The target is an HPt (histidine phosphotransfer) domain-containing protein from Psychrosphaera, and the sequence used may be a single domain of it.

Target sequence: MTIAALQSIDGLDLKTGLTNCMDDEQLYKDVISMFVIQLDQDIPMVRQFYNTQDWIGLGKACHGIKGAAASVGAHIVQDASAELEKAGKENNGDVINSQFEQYIVLLESFKAQISAAI

The site is largely helical, and the binder directed at it is a 126-residue nanobody.

Starting nanobody sequence: QVQLQESGGGLVMTGGSLRLSCAVSGRTLDLLFIAWFRQAPGKEREFVSGMLWLTGRTYSADSVKDRFTISRDKTKNTVYLQMNSLKPEDTAVYYCAAFDFFSGGPIGKISAYAYWGQGTQVTVSS

Residues are numbered sequentially along each chain, not by an antibody scheme. All structures and effects described here are model predictions, and no binding was measured. Every substitution is made in the nanobody and compared with the working design, the best so far.

The site combines hydrophobic target residues (Cys21, Met22, Leu27, Val31, Met34) with polar ones (Asn20, Gln26, Asp30, Gln38) and a stretch of small side chains from Gly64 to Ser71. In the starting complex, the nanobody's CDR2 lies near target Asp30, CDR3 spans the surface from target Asn20 to Ser71, and framework Phe47 rests against target Met22.

In round 1, the Arg57Ile variant is predicted to lose affinity for the target. Arg57, in CDR2, lies against target Gln26 and forms a salt bridge with target Asp30, whereas the variant cannot be placed with confidence. Isoleucine offers the carboxylate neither a charge nor a hydrogen bond, which may account for the loss. Arg57 stays.

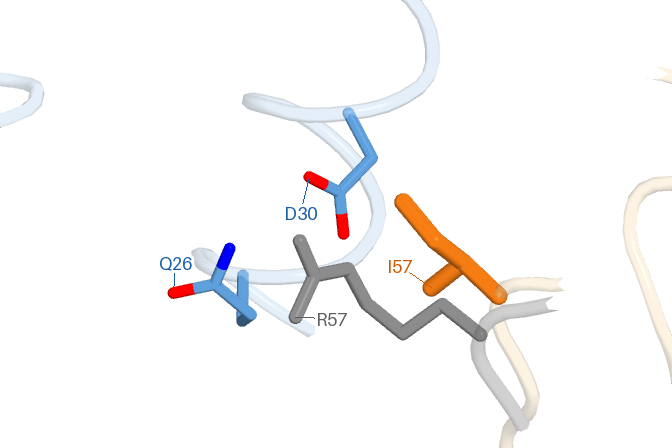
Arg57Ile beside target Gln26 and Asp30, with the old side chain gray, the new one orange and target residues blue. Dashes in these pictures mark polar contacts in a single prediction; a bond that most other predictions lack is treated as absent in the text.

Round 2 evaluates Phe99Met, and the result is a much looser predicted binder than the working design. Phe99, in CDR3, only grazes target Ser71, yet the methionine variant has no reliable binding orientation. So slight a contact does not explain the effect; the ring may instead support the loop's shape. Phe99 is retained.

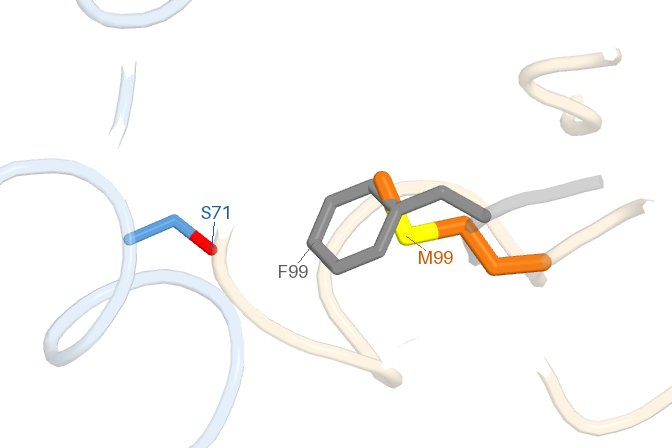
Phe99Met near target Ser71.

With Leu31Asp in round 3, modelled engagement of the target is essentially unchanged. This CDR1 position trades a marginal contact with target Gln38 for one with target Met34. In CDR3, Phe101 gains a backbone hydrogen bond to target Ser71, while Ile107 leaves target Cys21. Position 31 appears peripheral enough to tolerate a charge, but the substitution is not adopted.

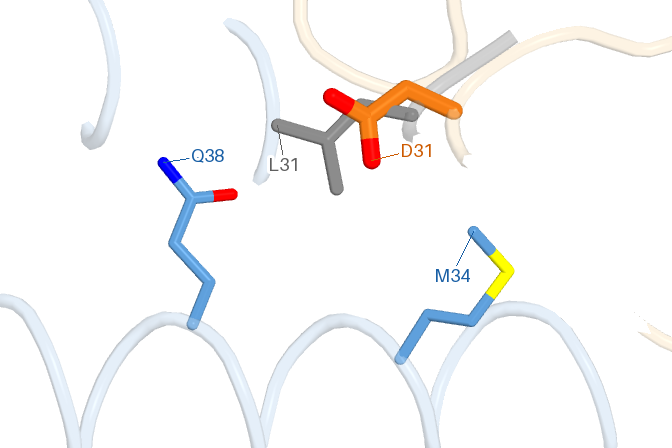
Leu31Asp near target Met34 and Gln38.

Round 4, Leu52His+Ile107Gln, registers as a large predicted regression from the working design. Leu52, in CDR2, sits against target Leu27, Asp30 and Met34, while Ile107 touches target Cys21 and shares a backbone hydrogen bond with target Asn20. The variant's placement is uncertain. Making both side chains polar plausibly weakens hydrophobic packing, although their effects cannot be separated. Neither is kept.

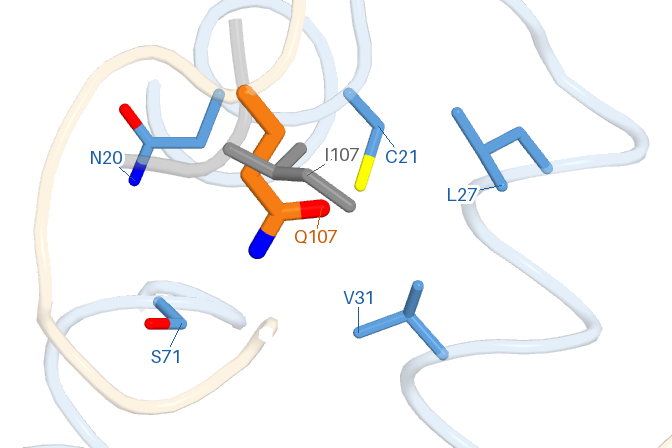
Ile107Gln among target Asn20, Cys21, Leu27, Val31 and Ser71.

In round 5, Gly104Phe yields a binder expected to grip the target less firmly. Gly104, in CDR3, skims target Gly67, and the new ring reaches target Ala70. However, Gly105 loses its backbone hydrogen bond to target Ser71, and Ile107 loses contact with target Cys21. The added bulk seems to displace the neighbouring loop residues, and glycine stays.

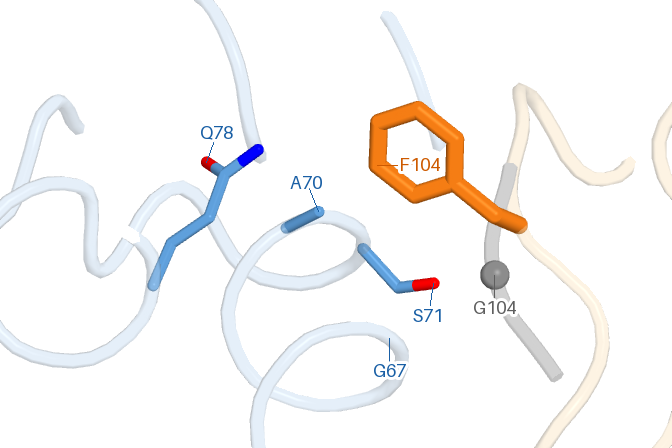
Gly104Phe near target Gly67, Ala70, Ser71 and Gln78.

Per the model, Phe101Tyr in round 6 probably impairs recognition of the target. Phe101 lies against target Val31 and Met34 and makes a backbone hydrogen bond with target Ala68. Tyrosine keeps that packing, extends it to target Gln38 and Ala68, and hydrogen bonds to the backbone of target Phe35, but lacks the original backbone bond. The new interactions may not repay the cost of burying a hydroxyl in hydrophobic surroundings. The variant is set aside.

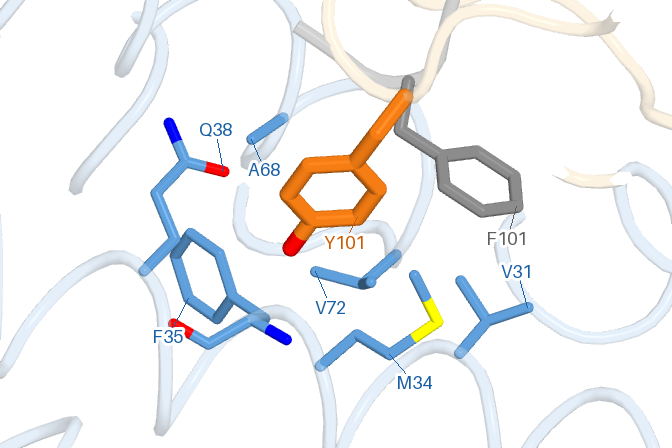
Phe101Tyr among target Val31, Met34, Phe35, Gln38, Ala68 and Val72.

In round 7, the Pro106Val variant is expected to lose affinity. Pro106, in CDR3, rests on target Asn20, and valine leaves the complex poorly defined. Proline restricts the backbone, so it may hold the flanking Gly105 and Ile107 in position for their hydrogen bonds. It is retained.

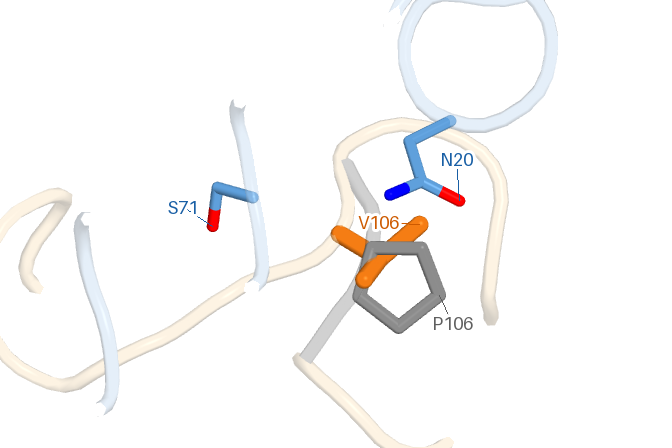
Pro106Val near target Asn20 and Ser71.

Round 8 evaluates Arg57His, which gives about as tight a predicted binder as the working design. Histidine gives up the contact with target Gln26 and replaces the salt bridge to target Asp30 with a hydrogen bond. Taken with the isoleucine result, this suggests that a polar partner for Asp30 matters more than a full positive charge. With no gain, Arg57 stays.

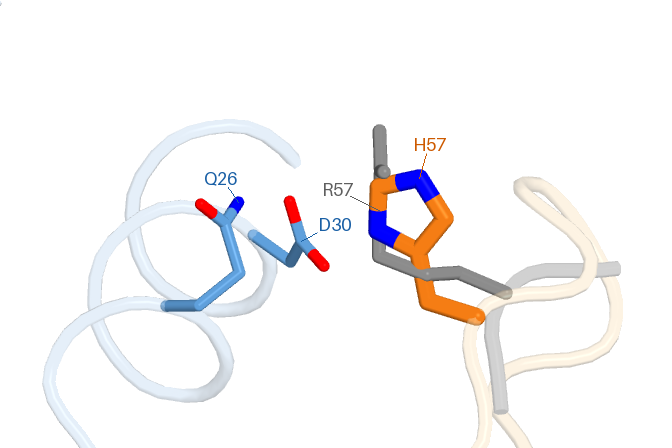
Arg57His beside target Gln26 and Asp30.

With Ile107Tyr in round 9, computed engagement of the target intensifies. The backbone hydrogen bond with target Asn20 persists, and where isoleucine touches target Cys21, the tyrosine ring reaches target Leu27 and Val31. The larger aromatic side chain probably covers this hydrophobic patch more completely. The variant becomes the working design.

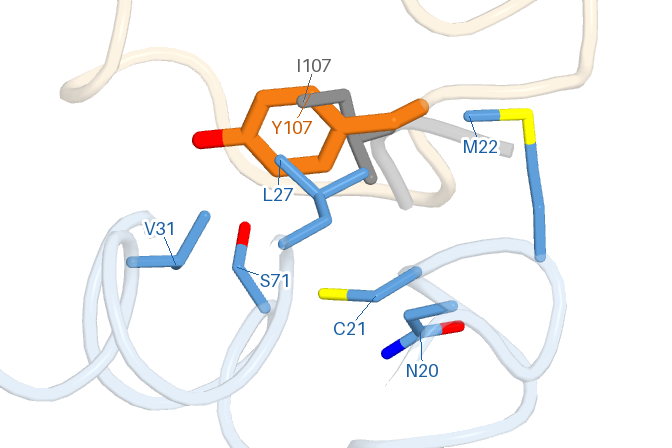
Ile107Tyr among target Asn20, Cys21, Met22, Leu27, Val31 and Ser71.

Round 10, Phe101Trp, is a predicted step back from the working design. Phe101 now nestles among target Met34, Phe35, Gln38 and Ala68, but tryptophan keeps only the contact with Met34. The indole appears too large to seat in the same space, and phenylalanine remains.

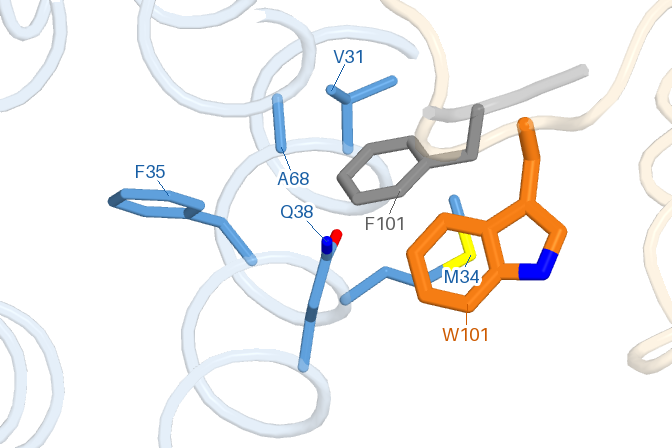
Phe101Trp among target Val31, Met34, Phe35, Gln38 and Ala68.

In round 11, Gly108Asp yields a binder modelled to hold the target far less firmly. Gly108, in CDR3, lightly brushes target Asn20 and Met22, and the variant finds no dependable position on the target. Aspartate may crowd this close approach, bury a charge or disturb a backbone conformation that needs glycine. It is discarded.

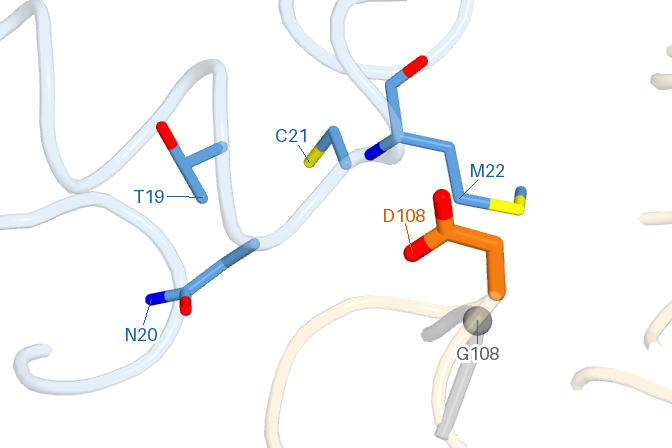
Gly108Asp, laid onto the earlier design's pose, near target Thr19, Asn20, Cys21 and Met22.

According to the model, Gly104Leu in round 12 probably impairs recognition severely. Glycine makes only glancing contact with target Gly67 and Ser71, and with leucine the binding orientation becomes uncertain. As with phenylalanine, the likely difficulty is a bulky side chain where the loop runs close to the target helix. Gly104 stays.

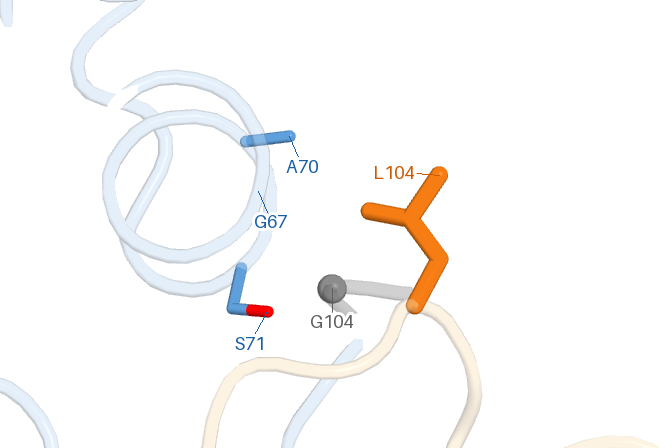
Gly104Leu near target Gly67, Ala70 and Ser71.

In round 13, the Phe102Leu variant is predicted to gain substantial affinity. At this CDR3 position, leucine touches target Gln38 and Gly64 just as phenylalanine does, while Leu54 in CDR2 gains contact with target Met34. The smaller side chain may let the nanobody settle more closely, although the contacts alone do not explain so large a gain. Leu102 joins Tyr107 in the working design.

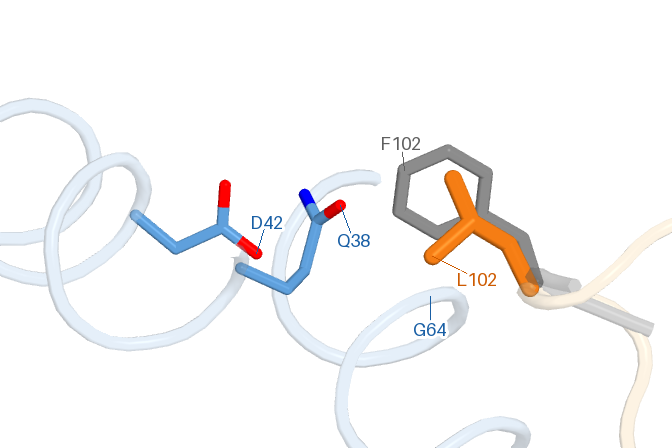
Phe102Leu near target Gln38, Asp42 and Gly64.

Round 14 evaluates Arg57Tyr+Phe101Asn, and the product is a far looser binder in the prediction. Tyr57 abandons target Asp30, hydrogen bonding to target Asp24 and lying along target Gln26 and Leu27. Asn101 keeps no stable contact with the surface that phenylalanine covers. In CDR2, Leu54 leaves target Met34, and Tyr59 shifts toward target Met22, losing its contact with target Leu27 and its hydrogen bond to Asp30. Both the hydrophobic and polar anchors appear disrupted, so neither substitution can be blamed alone, and both are dropped.

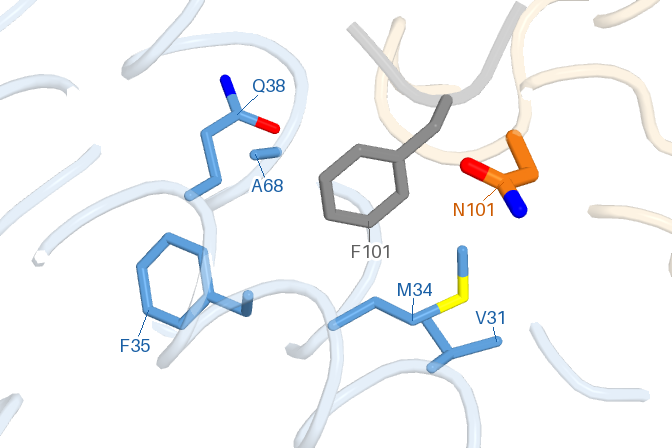
Phe101Asn among target Val31, Met34, Phe35, Gln38 and Ala68.

With Tyr107Ala in round 15, predicted engagement wanes sharply. The backbone hydrogen bond with target Asn20 survives, but packing against target Cys21, Leu27 and Val31 disappears. Leu52 also loses target Leu27, Phe101 loses target Gln38, and the backbone hydrogen bond to target Ser71 passes from Gly105 to Phe101. The ring thus appears both to supply hydrophobic contact and to steady the rest of the interface. Tyr107 is retained.

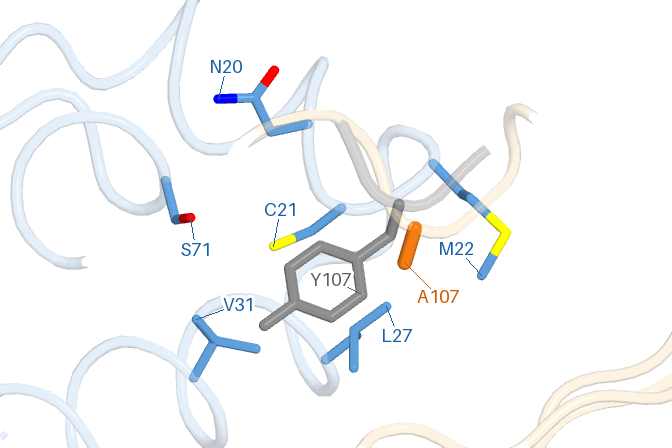
Tyr107Ala among target Asn20, Cys21, Met22, Leu27, Val31 and Ser71.

Round 16 applies Gly104Phe to the current working design and gives a large computed regression. Glycine again lies just within reach of target Gly67 and Ser71, but this time the phenylalanine variant cannot be positioned reliably. The substitutions adopted since round 5 do not seem to have made room here, and glycine stays.

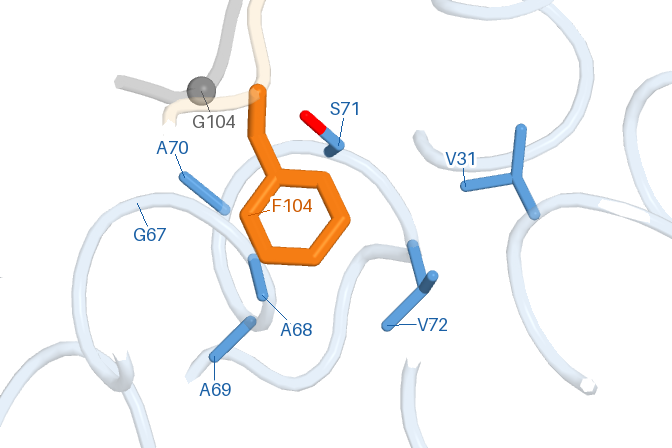
Gly104Phe, laid onto the earlier design's pose, near target Val31 and the stretch from Gly67 to Val72.

In round 17, Thr55Gln+Arg57Asn yields a binder expected to grip the target more firmly. Thr55, in CDR2, has no persistent target contact, whereas the longer glutamine reaches target Met34. Asn57 replaces the salt bridge to target Asp30 with a hydrogen bond and no longer touches target Gln26. Leu52, Leu54 and Tyr59 lose contact with target Leu27, Met34 and Asp24, respectively. The result fits the idea that a neutral donor suffices for Asp30, but the gain cannot be assigned to either substitution alone. Both are carried forward.

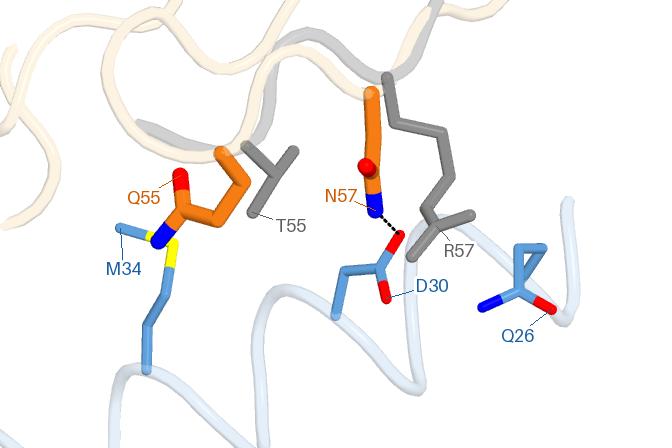
Thr55Gln+Arg57Asn near target Gln26, Asp30 and Met34.

The best design overall is therefore Thr55Gln+Arg57Asn+Phe102Leu+Ile107Tyr. It is predicted to bind far better than the starting nanobody, and its interface is modelled with confidence.

Final nanobody sequence: QVQLQESGGGLVMTGGSLRLSCAVSGRTLDLLFIAWFRQAPGKEREFVSGMLWLQGNTYSADSVKDRFTISRDKTKNTVYLQMNSLKPEDTAVYYCAAFDFLSGGPYGKISAYAYWGQGTQVTVSS

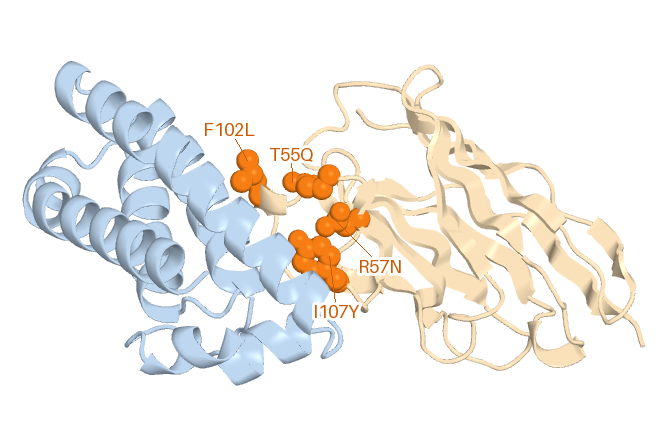
The final complex, with the target pale blue, the nanobody pale orange and side chains that differ from the start as orange spheres.

The predictions favor a binder that covers the target's hydrophobic surface with side chains of well-matched size. Nanobody position 107 is best served by a large ring, tyrosine, over target Cys21, Leu27 and Val31, with its backbone bonded to target Asn20. Position 101 favors phenylalanine against target Val31, Met34, Phe35, Gln38 and Ala68, and position 102 favors leucine over phenylalanine beside target Gln38 and Gly64. Target Asp30 appears to want hydrogen bond donors, supplied by Tyr59 and by position 57, where a positive charge is optional. Leu52 and Gln55 cover target Met34, and Phe47 covers target Met22, although these are not tested individually.

The predictions also favor preserving the CDR3 residues that probably set its shape and close approach: Phe99, Gly104, Pro106 and Gly108, along with the backbone bond from Gly105 to target Ser71. They argue against bulk at position 104, aspartate at 108, a larger or more polar ring at 101, a very small side chain at 107 and a purely nonpolar one at 57.